# Designing a nanobody against a DUF1858 domain-containing protein

The target was a DUF1858 domain-containing protein from Mesoaciditogaceae.

Target sequence: MKKIDPIDENTTIKEILDKDPSLQSELLKLGFNTCCAKMQTIKNFAQEKQIDVRKAMEVLNTKIEEINEVNEILEEGM

Starting nanobody, numbered sequentially along the chain: QVQLQESGGGLVQPGGSLRLSCAASGTIISRSLMGWYRQAPGKERELVASILRTGRTMYAESVEGRFTISRDNVKNTLYLQMNSLKPEDTAMYYCRDIKTKSWGQGTQVTVSS

The predicted pose of the binder on its target:
């Protein structure tokens, strides 16, 4: 399985959704709309909705790292 | 350079418990993907427990429910609590920093009457 790269504030909602199915639920928990604004960057969407973009990126990049670590453990034969 | 030193192994009767320790330098255990491996005589080394950077733990089926991986961020030390030990748990146990592929020297665990 290939490694998933971290996001930055210029990453679009669509790009985040394309990285892994589990990231959709994380976006929804953080208050992001995944229906109608997919081409917005996470920064622009967070500003419009008054979401803390730094905290949101921290949560999402932590989940991305967990996904990558689980895949590495599975490749080690657990 | 990453250095890992295991301790706490020994001889124990079936059903007994041991806690292994792995002291680390050159890496920060609380920020690393860490694992415990074991190698029984005549067998390949196998991953038995891991702790992710987030603190999530994963276990091999053969040890789940009996072994617990944990860490102490102040002491920079990784632990493996082994309960309900069985003769098939007899092996050399190794601590590993999985991303840097660093190994400790191992500590022997022997489960026998």
């Amino acid at each position: 399985m290939k490694k998933i790269d971290p996001i930055d504030e210029n990453t679009t909602i669509k790009e985040i959704l394309d990285k892994d199915p589990s990231l959709q639920s994380e976006l929804l928990k953080l208050g992001f709309n995944t229906c109608c604004a997919k081409m917005q960057t996470i920064k622009n969407f967070a500003q419009e909705k008054q979401i803390d973009v730094r905290k949101a990126m921290e949560v999402l990049n932590t989940k991305i790292e967990e996904i990558n670590e689980v895949n590495e453990i599975l490749e080690e034969g657990m | 350079q990453v250095q890992l030193q295991e301790s706490g192994g020994g001889l124990v009767q079936p059903g007994g418990s041991l806690r292994l320790s792995c002291a680390a330098s050159g890496t920060i255990i609380s920020r690393s993907l860490m694992g415990w491996y074991r190698q029984a005589p005549g067998k390949e080394r196998e991953l038995v427990a891991s702790i992710l950077r987030t603190g999530r733990t994963m276990y091999a089926e053969s040890v789940e429910g009996r072994f617990t991986i944990s860490r102490d961020n102040v002491k920079n030390t990784l632990y493996l609590q082994m309960n309900s030990l069985k003769p098939e748990d007899t092996a050399m146990y190794y601590c590993r920093d999985i991303k840097t592929k660093s190994w400790g020297q191992g500590t022997q665990v022997t489960v026998s009457s």

All structures and binding effects here were predicted by computation, not measured in a laboratory.

## R53L and R56Y

In the binder's CDR2, Arg53 formed salt bridges with target Glu65 and Glu69, and Arg56 with Glu66. Substituting leucine and tyrosine brought a large predicted loss. The mutant could not be placed reliably, probably because it had shed positive charges facing an acidic helix.

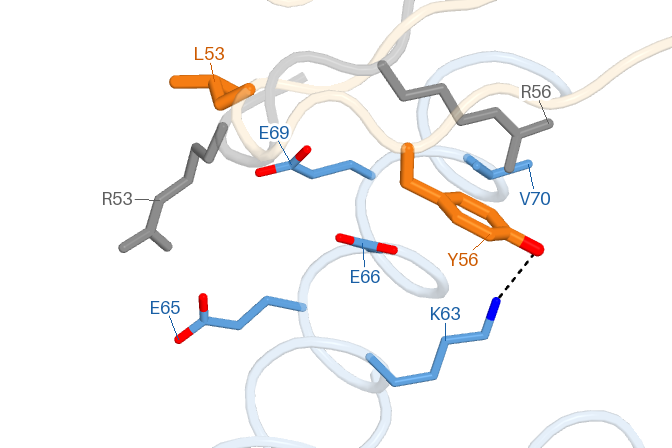
R53L and R56Y near target Glu65, Glu66 and Glu69, with old side chains gray, new ones orange and target residues blue. Here and below, any dashes link polar atoms that lie close in one sampled model; the text follows the consensus of the predictions, so the two can differ.

## L33F and L52I

Binder Leu33 in CDR1 and Leu52 in CDR2 both rested against target Glu69 and Ile73. The mutations gave a predicted gain and were carried forward. Phe33 extended its reach to target Glu72, while Ile52 traded Ile73 for Glu66. The ring may have covered more of the helix, though either mutation could have contributed.

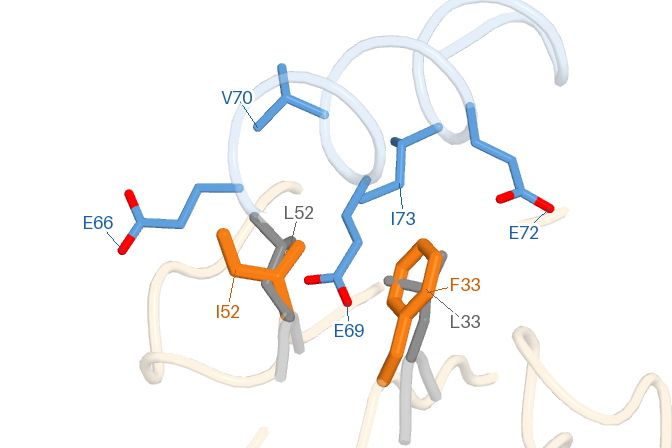
L33F and L52I beside target Glu66, Glu69, Glu72 and Ile73.

## R53T and M58F

Binder Arg53 now salt-bridged target Glu65 and made a backbone hydrogen bond to Glu69, while Met58 lay against Val70, Ile73 and Leu74. This pair was expected to help, and the mutant became the best design so far. Thr53 kept the backbone bond and added another hydrogen bond to Glu69, and Phe58 covered Val70 and Ile73. Better polar pairing, aromatic packing or both may have outweighed the missing salt bridge.

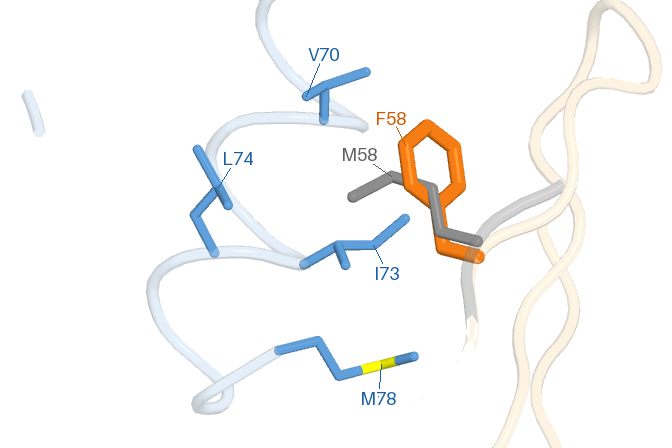
M58F beside target Val70, Ile73 and Leu74.

## F33Y and T54E

Binder Phe33 spanned target Glu69, Glu72 and Ile73; Thr54, in CDR2, only grazed Thr62 and Glu66. The result was a predicted loss. Tyr33 hydrogen-bonded to target Glu72 but left Ile73, and Glu54 brought negative charge close to Glu66. Lost packing or repulsion could have been responsible.

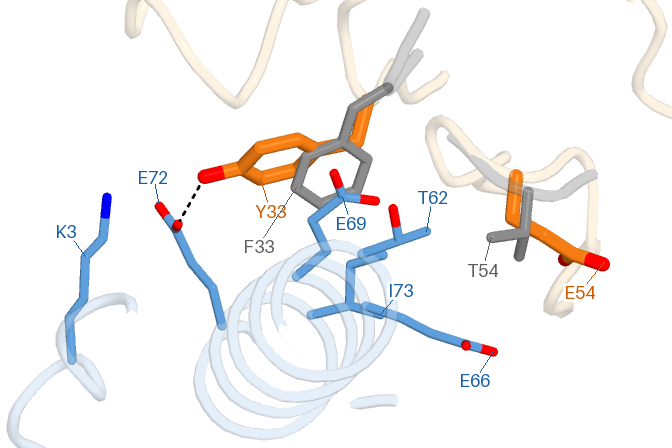
F33Y and T54E near target Glu66, Glu72 and Ile73.

## F33R and I52V

These mutations replaced the binder's ring over target Ile73 and shortened Ile52, which touched Glu66 and Glu69. They were expected to hurt badly. No dependable binding arrangement emerged, suggesting that positive charge could not stand in for nonpolar packing here.

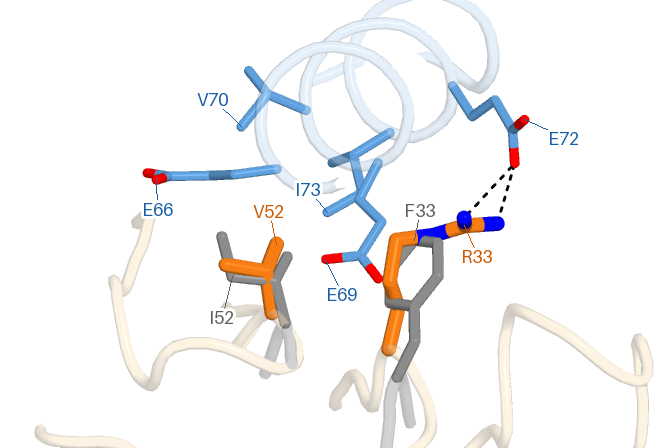
F33R and I52V near target Glu66, Glu69 and Ile73.

## T54E and F58Y

Binder Thr54 sat at the edge of the interface, and Phe58 covered target Val70 and Ile73. Predicted binding hardly changed, so neither mutation was kept. Glu54 only brushed target Glu66, and Tyr58 retained Ile73. This tolerance hinted that Tyr33 had been the costlier partner in the earlier T54E mutant.

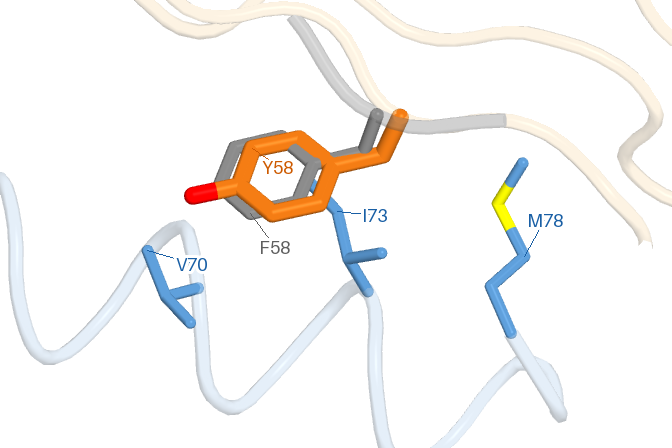
F58Y beside target Val70 and Ile73.

## T54N and Y59W

Binder Thr54 skimmed target Thr62 and Glu66, and Tyr59, also in CDR2, skimmed Met78. A large predicted loss followed. Asn54 hydrogen-bonded to target Glu66, but Trp59 found no stable partner. The binder's framework Leu47 left target Glu76 and Met78, and Phe58 left Ile73, so the interface may have shifted at the expense of its packing.

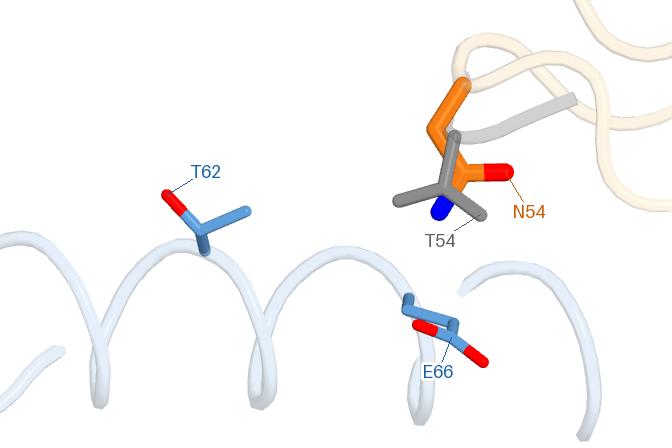
T54N near target Thr62 and Glu66.

## F33L

This mutation restored the binder's original leucine where Phe33 lay across target Glu69, Glu72 and Ile73. It was expected to hurt. Both Leu33 and binder Phe58 lost touch with target Ile73. As a lone mutation, it showed that the predictions preferred the ring, probably for its coverage of that hydrophobic side chain.

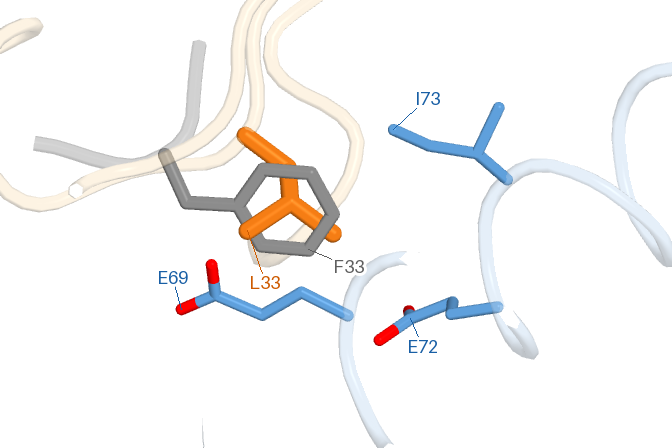
F33L beside target Glu69, Glu72 and Ile73.

## F58N

Binder Phe58, lying on target Val70 and Ile73, became asparagine. The predicted loss was large, and the complex could not be modelled with confidence. A small polar amide was presumably a poor cover for this hydrophobic patch.

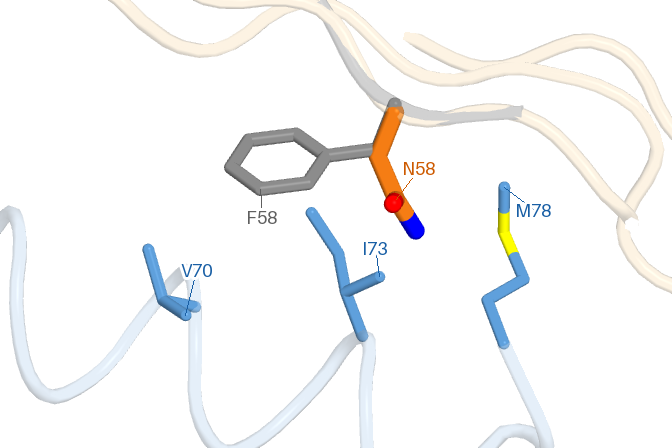
F58N overlaid on the earlier design's pose, near target Val70 and Ile73.

## F58I and Y59R

Here the binder exchanged its ring on target Val70 and Ile73 and the tyrosine grazing Met78. The mutant was expected to bind far more weakly. Ile58 kept the same partners, but Arg59 made no lasting contact. Binder Leu47 left target Glu76 and Met78, and binder Arg56 came close to the like-charged target Lys63. Either mutation might have disturbed the fit.

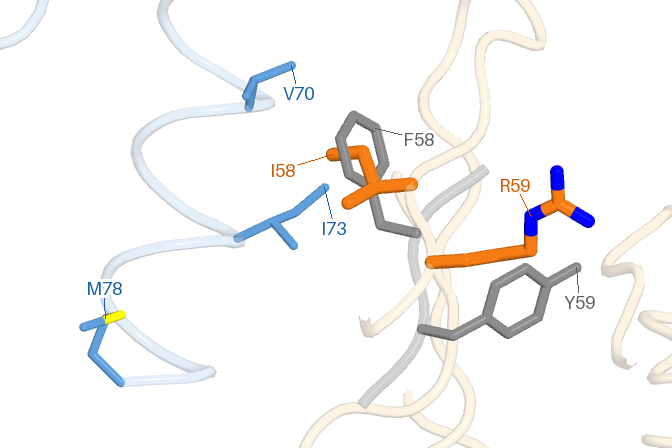
F58I and Y59R near target Val70, Ile73 and Met78.

## I52L and T54R

Binder Ile52 touched target Glu66 and Glu69, with Thr54 at the rim nearby. The predicted effect was about neutral, and the best design so far stood. Leu52 swapped target Glu66 for Ile73, apparently an even exchange. Arg54 leaned on target Thr62 without forming a salt bridge.

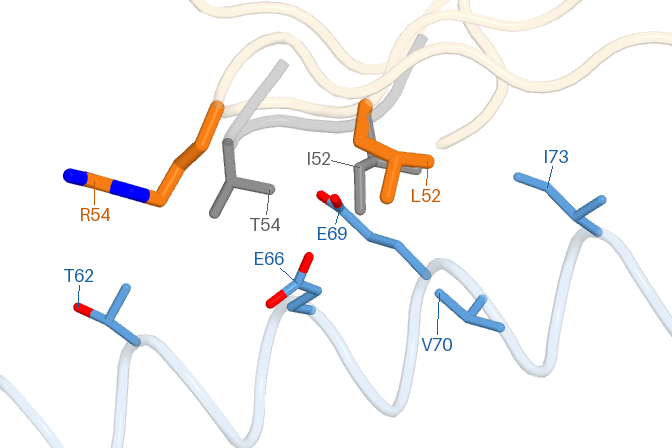
I52L and T54R near target Thr62, Glu66, Glu69 and Ile73.

## R96Y

Arg96, in the binder's CDR3, formed a salt bridge with target Glu76. Tyrosine produced a large predicted loss and left no convincing model of the complex. The charge pair probably anchored this end of the interface.

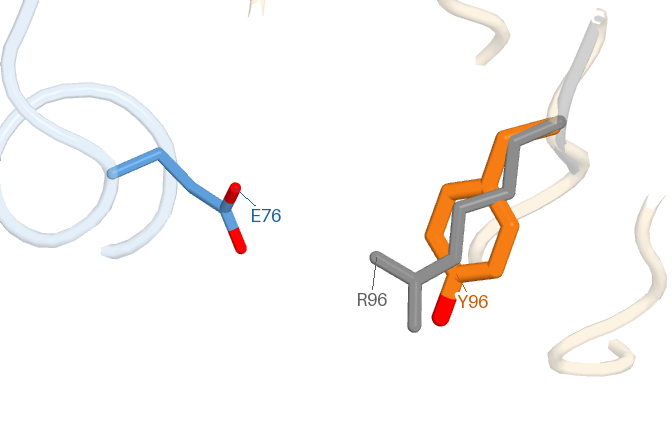
R96Y overlaid on the earlier design's pose, near target Glu76.

## F33E and R56K

Binder Phe33 lay against target Glu69, Glu72 and Ile73, and Arg56 paired with Glu66. These mutations were expected to hurt severely, and the binder's position became uncertain. Lysine preserved the charge, so an acid placed between target glutamates was the likelier cause, though neither was tested alone.

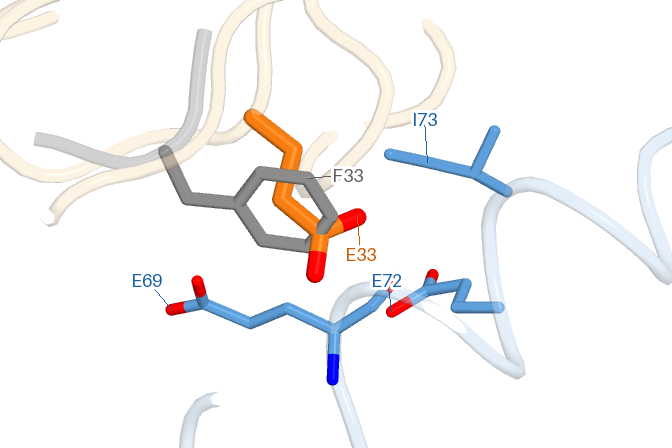
F33E near target Glu69, Glu72 and Ile73.

## S50N

Ser50, in the binder's CDR2, sat against target Ile73. Asparagine caused a large predicted loss. It still touched Ile73, and only the contact between binder Leu47 and target Glu76 disappeared. The contacts did not explain so steep a fall, although the larger amide may have fitted poorly.

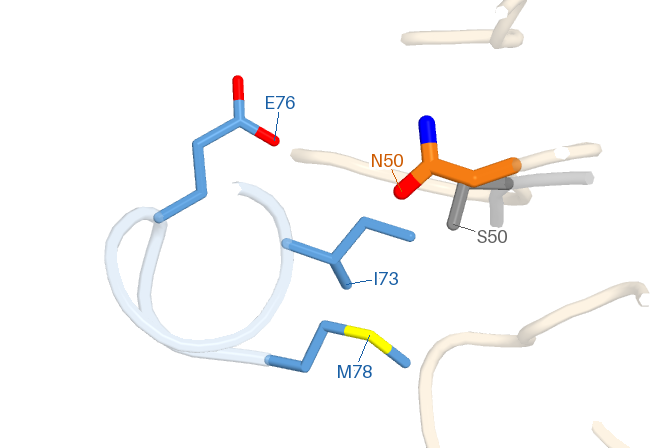
S50N near target Ile73 and Glu76.

## Y59Q

Binder Tyr59 made only glancing contact with target Met78. Glutamine left predicted binding essentially unchanged and was not kept. It grazed Met78 too, suggesting that the ring contributed little directly.

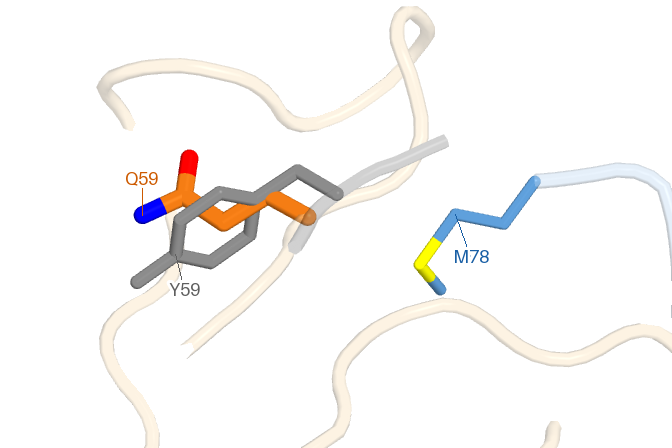
Y59Q beside target Met78.

## T54I

Binder Thr54 scarcely reached target Thr62 and Glu66. Isoleucine gave a predicted gain, making this the best design so far. Ile54 settled against target Glu66, taking over that contact from binder Ile52. Its added nonpolar surface probably suited the hydrocarbon stem of the glutamate.

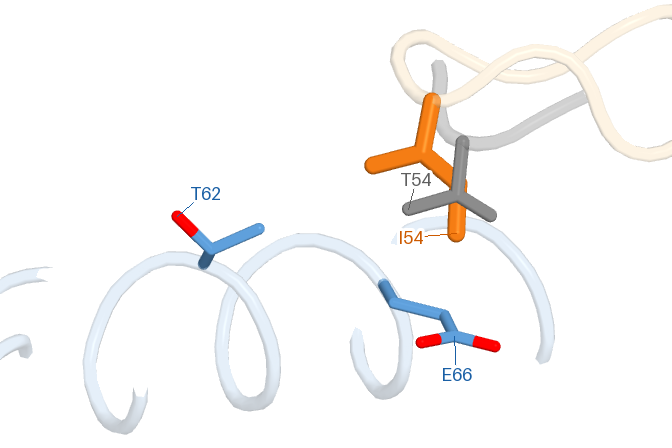
T54I beside target Thr62 and Glu66.

## F33Y and R56Q

Binder Phe33 still covered target Glu69, Glu72 and Ile73, and Arg56 still salt-bridged Glu66. Together the mutations brought a large predicted loss. Tyr33 again gave up target Ile73 while hydrogen-bonding to Glu72, and Gln56 had no consistent partner. Losing the salt bridge plausibly compounded the poorer packing.

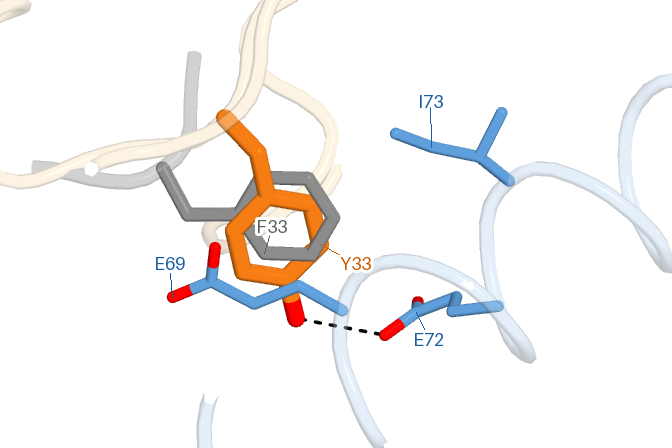
F33Y beside target Glu69, Glu72 and Ile73.

## F33L and I52L

Both original leucines returned, replacing binder Phe33 over target Glu69, Glu72 and Ile73, and Ile52 on Glu69. The reversal was expected to hurt and was dropped. The leucines kept those partners, but binder Tyr37 and Leu47 stopped packing against target Glu76, and Thr53 left Glu65. The ring may therefore also have helped seat the whole binder.

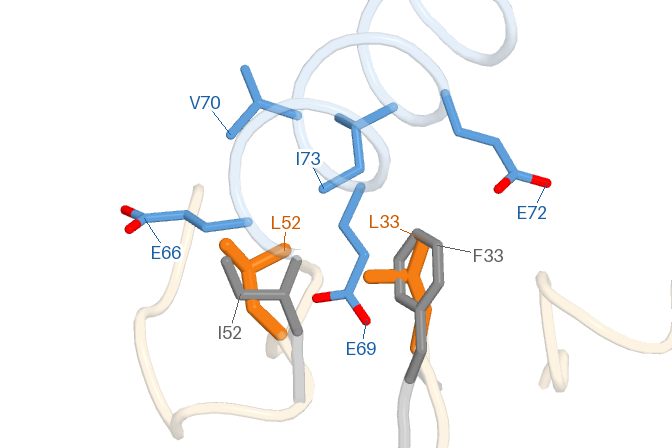
F33L and I52L near target Glu69, Glu72 and Ile73.

## What this target wants from a binder

The best design overall carried L33F, L52I, R53T, T54I and M58F. It showed a large predicted gain over the start, with an interface modelled at moderate confidence.

Final sequence: QVQLQESGGGLVQPGGSLRLSCAASGTIISRSFMGWYRQAPGKERELVASIITIGRTFYAESVEGRFTISRDNVKNTLYLQMNSLKPEDTAMYYCRDIKTKSWGQGTQVTVSS

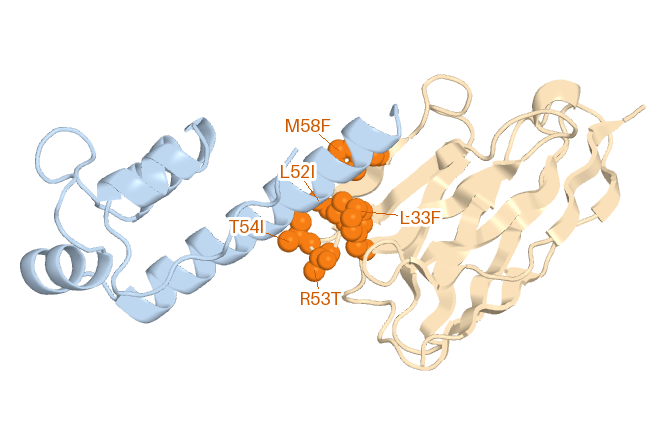
The final complex, with the target pale blue, the binder pale orange and side chains that differ from the start as orange spheres.

The predictions favored covering the target helix's hydrophobic patch, Val70 and Ile73, while pairing with the glutamates around it. On the binder, that meant phenylalanine at 33, an aromatic ring at 58 and a small serine at 50. Isoleucine suited 52 and 54, although leucine at 52 appeared tolerable, and Thr53 supplied hydrogen bonds to target Glu69.

Around that core, binder Arg96 paired with target Glu76, Arg56 with Glu66 and Lys99 with Glu65. Arg96 mattered on its own, whereas Arg56 was only changed alongside other mutations. Binder Tyr37 and Leu47 met target Glu76, Leu47 also reached Met78, and Ile98 touched Glu72.

The predictions argued against asparagine at binder positions 50 or 58 and against removing Arg96. Paired mutations also cast doubt on charge or a hydroxyl at 33, on replacing Arg56, and on tryptophan or arginine at 59. New hydrogen bonds did not rescue mutants that gave up packing on target Ile73.